# Reshaping an antibody against an HPt domain

The target was an HPt domain-containing protein from Rhodobacterales: MTDYAEKVLQIRHRFLANLEQRLGGIEAEIRRVEQGAPGAAADLHLALHDLTGNAAMLGLDEMTAEARRGLAVLEGGRLEAEAGRAAALDDIRASVARLLELKK

The starting binder was an antibody Fv: VH: QVQLQQPGAELVKPGASVKMSCKASGYTSTSFGSTWVKQRPGQGLEWIGDIYADLDKINYNEKFKSKATLTVDTSSSTAYMQLRSLTSEDSAVYYCARPSEYIPFPGSPLVYWGQGTSVTVSS VL: DIVLTQSPVSLAVSLGQRATISCRASESLDKDDDTYLYWYQQKPGQAPKLLIYRASYLASGIPARFSGSGSRTDFTLTIHPVEADDVATYYCQQTRGLPYTFGGGTKLEIK

A model of the two together, with the target as the first chain:
Amino acid sequence: MTDYAEKVLQIRHRFLANLEQRLGGIEAEIRRVEQGAPGAAADLHLALHDLTGNAAMLGLDEMTAEARRGLAVLEGGRLEAEAGRAAALDDIRASVARLLELKK
Amino acid sequence: QVQLQQPGAELVKPGASVKMSCKASGYTSTSFGSTWVKQRPGQGLEWIGDIYADLDKINYNEKFKSKATLTVDTSSSTAYMQLRSLTSEDSAVYYCARPSEYIPFPGSPLVYWGQGTSVTVSS
Amino acid sequence: DIVLTQSPVSLAVSLGQRATISCRASESLDKDDDTYLYWYQQKPGQAPKLLIYRASYLASGIPARFSGSGSRTDFTLTIHPVEADDVATYYCQQTRGLPYTFGGGTKLEIK
């Protein structure tokens, strides 16, 4: 195993060890969006975008795909119309729940 | 809260070297990386390179590979860039920048910027 | 190297009107399902500030009157309505390929 590959594995372990807390932060952003807090949708998008990029860089393919599904809900503009907004937030919550399951 | 601190100015002679710092504070993550950008007076932005300490990975723009050396001191959360063989073309403001406080990776958006170090090369 | 060409080089826009800034890439900035194009604002004497990442997503704290669009090689930054605080130079950046490159900048002034 190369030094680079070993370093990636160490970062992966740290990422997984902190994932539950990080997803808790994402859940808090979902609640802020639900409450209509200004800028919350942009904050949630950045958090999911960074999570997706981190998982992809670390070779966590299933987590990348799941994080990408949650991200795609935001990118689809479904939060902009009040009709369907609750369903969109529920879809994002489902992605977070599946991410927690993938950690196990 | 997250801050990147750079010295404000450096006055140097042609042919000399200069090493400038970029000290990070306010981060919750222990991962460290820094991106460096050049801006000559009245000119646009130019990417010099980046360094990712946890990955032991450095990327240079080939244009700067013989000019710049990027290093990191993880114990002090400080990135450094050394410029060598200075000429008047090296007179510029040099910015350091960093992505969010999560694990940095190549191509991450540069959310945090230092205020820049103004390097003046004069005879 | 991927060349980014911004137009116009400068523009003057009345308060409350729309400013439109173009960035054209010498090759596609799309890779997989992502687009690697960013916009930065730089006010005189200040560091650049991230406005938009991945072509169209607002960075934290950026007001909604900024928007980005485009894909592949053609990208647009739109400011509507323009406010006095928007006087700055705007840069696009790509991270699709090394070396990362910036556009030449577009200076916005109030008319």

The site was largely helical. Heavy-chain loops met the target's hydrophobic Ile11, Phe15 and Met57 and its polar Arg14, Asp50 and Asn54, while the light chain lay against the target's Asp43, His45 and His49. Numbering runs sequentially along each chain. All structures here were modeled, so every binding effect is a prediction, not a measurement.

## 1. Heavy-chain Ser31 and Pro104

With asparagine in place of Ser31 and leucine in place of Pro104, predicted binding rose, and both were kept. Asn31 made no steady contact. Leu104, unlike the proline, packed against the target's Ile11 and Phe15 and hydrogen-bonded through its backbone to target Asn54, taking over from heavy-chain Ile103. Leucine suits such a hydrophobic patch, though neither substitution was tested alone.

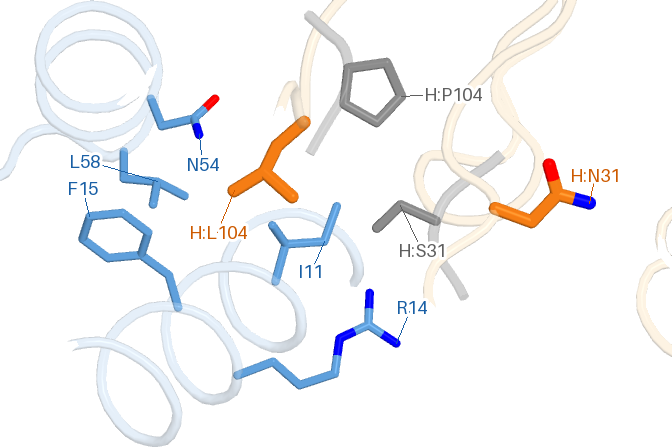
Heavy-chain Pro104 to leucine and Ser31 to asparagine near target Ile11, Arg14, Phe15 and Asn54, with old side chains gray, new ones orange and target residues blue. Dashes in these pictures mark polar contacts in a single prediction; the text follows the consensus of the predictions, so the two can differ.

## 2. Heavy-chain Tyr102

With alanine in place of Tyr102, the binder was expected to bind less tightly than the best design so far. Tyrosine had rested on the target's Arg22 and made a backbone hydrogen bond to its Asn54. Alanine kept neither, probably being too small to anchor the loop.

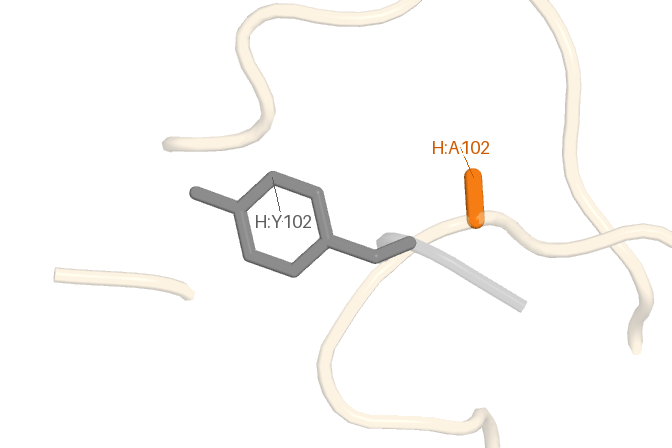
Heavy-chain Tyr102 to alanine, with the old binder laid onto the new pose and no target residue near enough to draw.

## 3. Heavy-chain Tyr102 and light-chain Tyr57

Arginine in place of Tyr102, with histidine in place of Tyr57, left the modeled binder about as sticky as before. Arg102 formed a salt bridge with the target's Asp50, while His57 hydrogen-bonded to target His45 instead of Glu75. The new contacts brought no net gain, and the mutant was set aside.

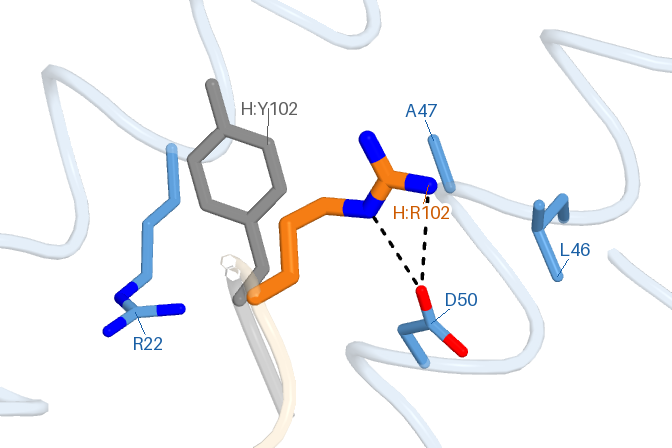
Heavy-chain Tyr102 to arginine, with target Arg22, Leu46, Ala47 and Asp50.

## 4. Light-chain Arg54

With leucine in place of Arg54, the predicted hold loosened. Leucine still touched the target's His49 but could not hydrogen-bond to it. Light-chain Tyr53 and Tyr57 and heavy-chain Leu104 also lost hydrogen bonds, so leucine may have unsettled the wider interface.

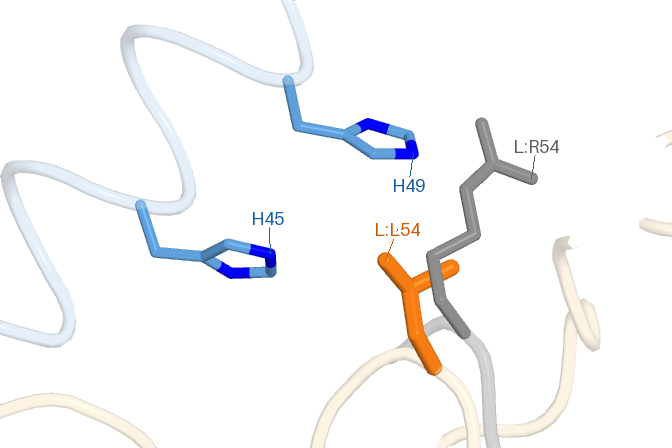
Light-chain Arg54 to leucine, with target His45 and His49.

## 5. Heavy-chain Ile103

Per the model, tyrosine in place of Ile103 moved binding upward, and it was carried forward. Isoleucine had packed only on the target's Asp50, whereas the ring also covered Gly53 and Asn54. Glycine leaves a helix surface open, which may have suited a flat ring in this setting.

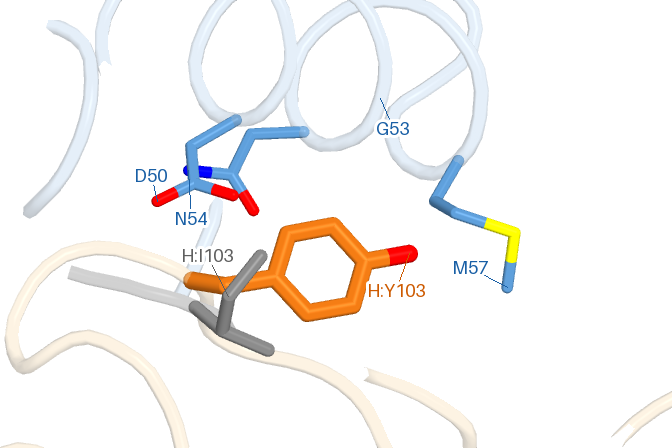
Heavy-chain Ile103 to tyrosine, with target Asp50, Gly53, Asn54 and Met57.

## 6. Heavy-chain Asn31 and Tyr102

With aspartate in place of Asn31 and arginine in place of Tyr102, weaker binding was expected. Asp31 gained a salt bridge to the target's Arg14, and Arg102 packed on target Ala47 and Asp50, this time without a salt bridge. These contacts do not explain the decline.

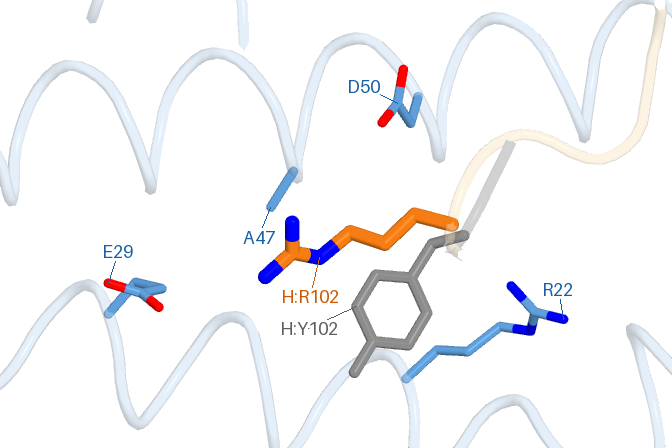
Heavy-chain Tyr102 to arginine, with target Arg22, Glu29, Ala47 and Asp50.

## 7. Light-chain Tyr53 and Ala59

Leucine in place of Tyr53, with isoleucine in place of Ala59, made the binder less sticky in the model. Ile59 packed on the target's Ala42, but Leu53 lacked the hydroxyl for tyrosine's hydrogen bonds to target His45 and the Leu46 backbone. Light-chain Ser60 also let go of target Asp43. The added hydrophobic contact apparently could not repay these polar losses.

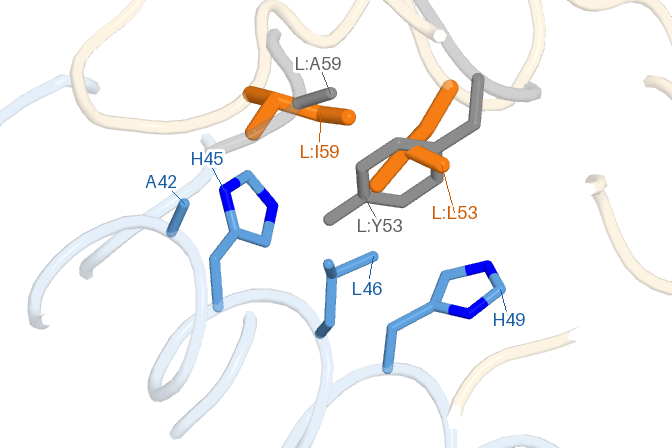
Light-chain Tyr53 to leucine and Ala59 to isoleucine near target Ala42, His45, Leu46 and His49, with the old binder laid onto the new pose.

## 8. Heavy-chain Asp56

With glutamate in place of Asp56, the computed hold was essentially unchanged, and aspartate stayed. The longer side chain added a salt bridge to its existing contact with the target's Lys7. Exposed charge pairs often yield little, because water already satisfies both partners.

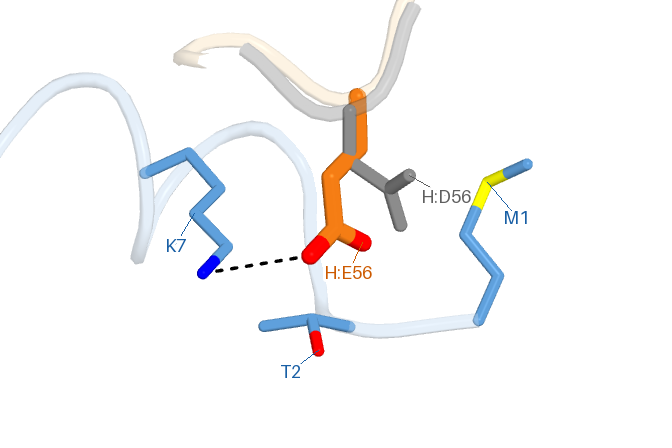
Heavy-chain Asp56 to glutamate, with target Met1, Thr2 and Lys7.

## 9. Light-chain Ala59

After leucine went in place of Ala59, modeled binding climbed, making this the best design so far. Alanine had grazed the target's Ala42, and leucine only brushed Ala42 and Leu46. Elsewhere, heavy-chain Phe105 settled against target Asn54, and light-chain Asp34 replaced Arg54 in packing on target His49. The benefit may therefore have been indirect.

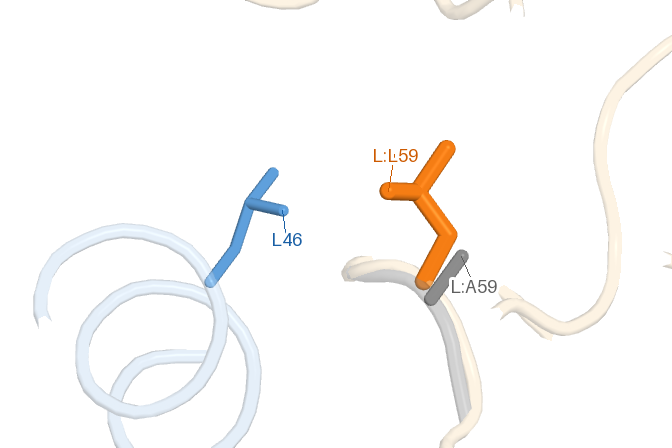
Light-chain Ala59 to leucine, with target Leu46.

## 10. Heavy-chain Tyr102

With arginine in place of Tyr102 as the only substitution, the binder was expected to bind about as tightly, so tyrosine remained. Arginine kept the backbone bond to the target's Asn54 and traded packing on Arg22 for a backbone bond to it and a salt bridge to Asp50. This even trade casts suspicion on Asp31 in mutant 6, although the background differed.

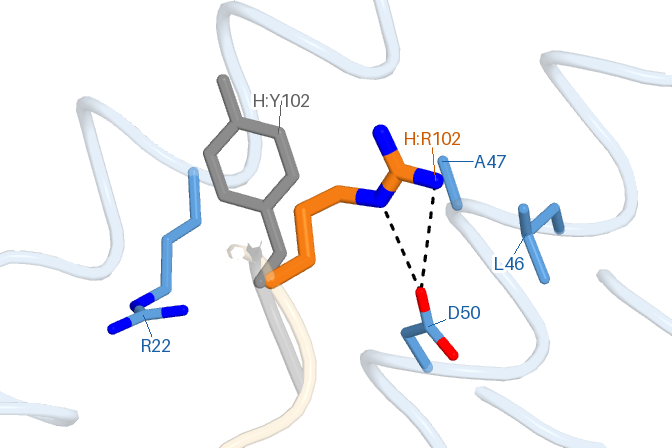
Heavy-chain Tyr102 to arginine, with target Arg22, Leu46, Ala47 and Asp50.

## 11. Heavy-chain Tyr102

Glutamine in place of Tyr102 left predicted stickiness about level and was not adopted. It made arginine's contacts with the target's Arg22, Ala47, Asp50 and Asn54, minus the salt bridge. Reach and backbone bonding thus seemed to matter more than charge.

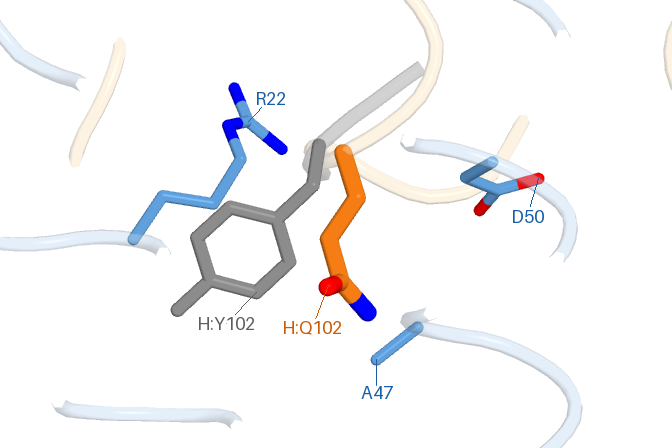
Heavy-chain Tyr102 to glutamine, with target Arg22, Ala47 and Asp50.

## 12. Heavy-chain Tyr102 and light-chain Asp34

With asparagine in place of Tyr102 and histidine in place of Asp34, the modeled grip slackened. Asn102 made the same backbone bonds as glutamine but missed the target's Ala47. His34 barely reached target His49, to which aspartate had hydrogen-bonded. Either loss could have been responsible.

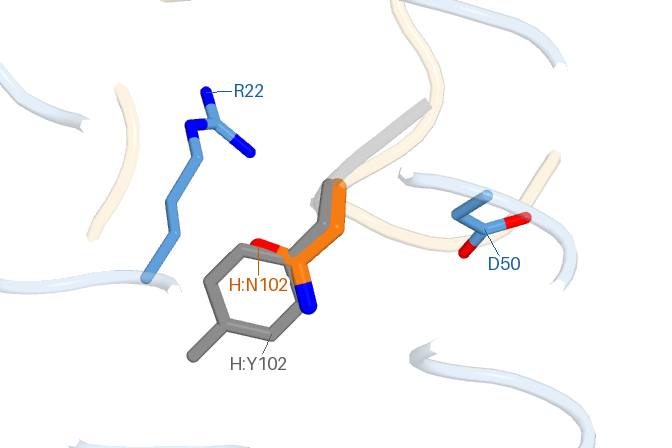
Heavy-chain Tyr102 to asparagine, with target Arg22 and Asp50.

## 13. Heavy-chain Leu104 and light-chain Ser60

With histidine in place of Leu104 and threonine in place of Ser60, predicted binding fell steeply. The model could not place the binder reliably, so the new contacts are unknown. Leucine had covered the target's hydrophobic Ile11 and Phe15, and serine had hydrogen-bonded to its Asp43 and Gly39 backbone. A polar ring at the first site or branching at the second could have been disruptive.

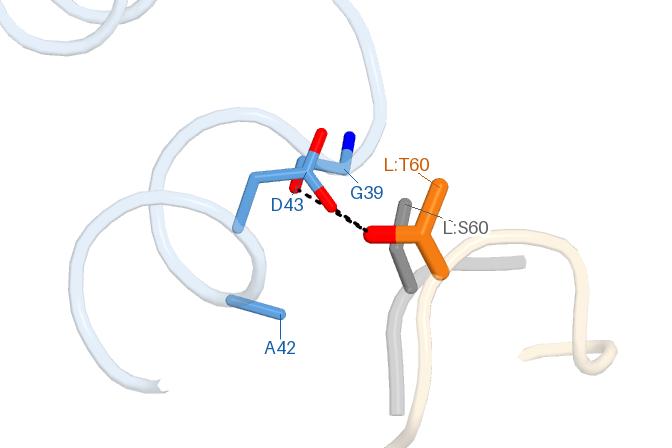
Light-chain Ser60 to threonine, with target Gly39, Ala42 and Asp43.

## 14. Light-chain Ser60

With valine in place of Ser60, the binder was expected to bind far less tightly. Valine packed on the target's His45 but lost both of serine's hydrogen bonds, and light-chain Asp34 left target His49. This spot appeared to need a small, unbranched hydrogen-bonding side chain.

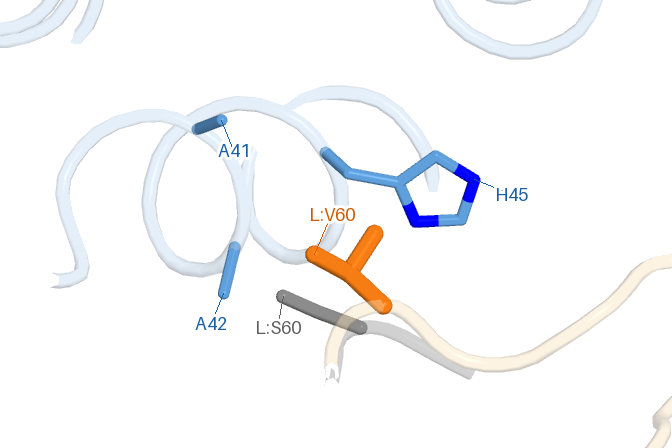
Light-chain Ser60 to valine near target Ala41, Ala42 and His45, with the old binder laid onto the new pose.

## 15. Heavy-chain Tyr103 and light-chain Arg54

Valine in place of Tyr103, with glycine in place of Arg54, made the modeled binder stickier, and both were kept. Valine touched only the target's Asp50. Glycine gave up the salt bridge arginine had by then formed with target Glu75, and light-chain Tyr57 regained its hydrogen bond to that glutamate. Removing bulk may have let neighbors settle, but the contacts do not fully explain the gain or show which substitution earned it.

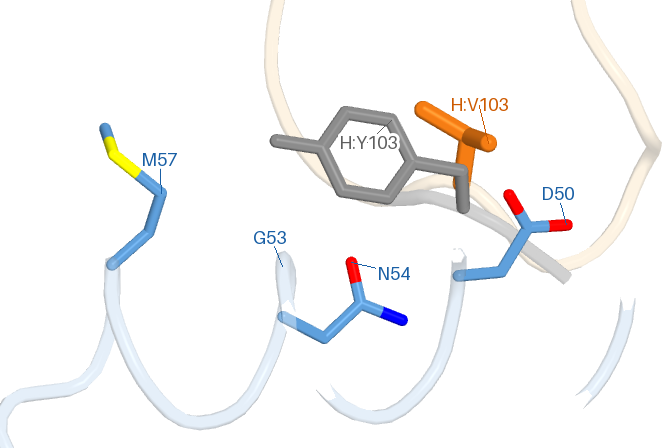
Heavy-chain Tyr103 to valine, with target Asp50, Gly53, Asn54 and Met57.

## 16. Heavy-chain Phe105 and light-chain Asp32

With leucine in place of Phe105 and threonine in place of Asp32, the predicted hold loosened greatly. Leu105 kept contact with the target's Met57 and Leu58 and added Ile11 and Asn54, while Thr32 lost a backbone bond to target Arg68. Heavy-chain Leu55, Asp56 and Tyr102 all lost contacts too, suggesting that the loops had shifted.

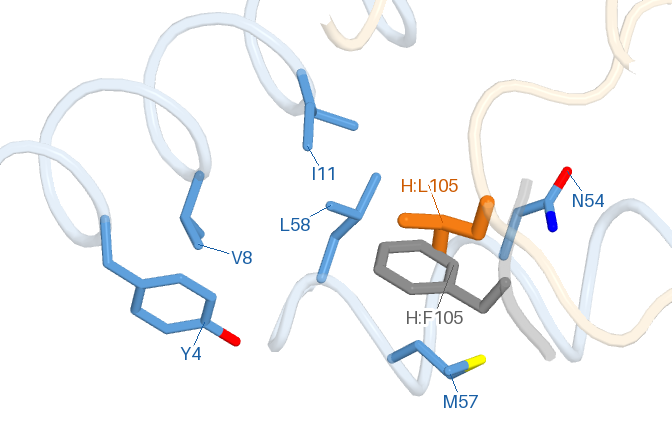
Heavy-chain Phe105 to leucine, with target Ile11, Asn54, Met57 and Leu58.

## 17. Heavy-chain Leu55

Per the model, phenylalanine in place of Leu55 moved binding downward. The ring kept leucine's contacts with the target's Tyr4 and Ile11 and added Val8, Met57 and Leu58, while light-chain Asp34 lost its hydrogen bond to target His49. The extra bulk may have nudged the binder out of position.

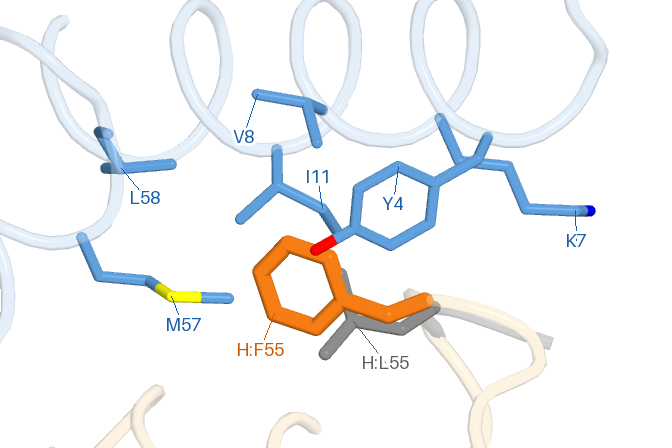
Heavy-chain Leu55 to phenylalanine, with target Tyr4, Val8, Ile11, Met57 and Leu58.

## What this target wants

Mutant 15 was the best overall, with a confidently modeled interface and far better predicted binding than the start. It carried heavy-chain Asn31, Val103 and Leu104 and light-chain Gly54 and Leu59.

Its sequence was: VH: QVQLQQPGAELVKPGASVKMSCKASGYTSTNFGSTWVKQRPGQGLEWIGDIYADLDKINYNEKFKSKATLTVDTSSSTAYMQLRSLTSEDSAVYYCARPSEYVLFPGSPLVYWGQGTSVTVSS VL: DIVLTQSPVSLAVSLGQRATISCRASESLDKDDDTYLYWYQQKPGQAPKLLIYGASYLLSGIPARFSGSGSRTDFTLTIHPVEADDVATYYCQQTRGLPYTFGGGTKLEIK

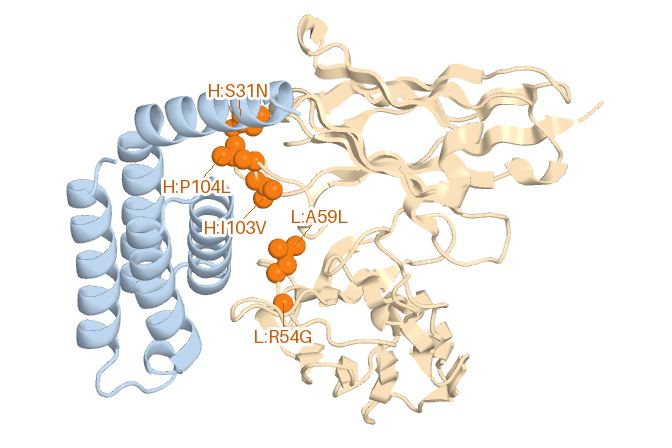
The final complex, with the target pale blue, the binder pale orange and side chains that differ from the start as orange spheres.

On the heavy chain, the predictions favor fitted hydrophobic side chains: Leu55 against the target's Tyr4 and Ile11, Leu104 against its Ile11 and Phe15, and Phe105 against its Met57 and Leu58. Heavy-chain position 102 accepts tyrosine, arginine or glutamine, each preserving the backbone bond to target Asn54.

On the light chain, they favor hydrogen bonding: Ser60 to the target's Gly39 and Asp43, Tyr53 to its His45 and Leu46, and probably Asp34 to its His49. Leucine is preferred over alanine at light-chain position 59.

They argue against valine at light-chain 60, leucine at light-chain 54, alanine at heavy-chain 102 and phenylalanine at heavy-chain 55. Extra salt bridges and broader contact did not reliably improve predicted binding, especially when existing hydrogen bonds were lost along the way.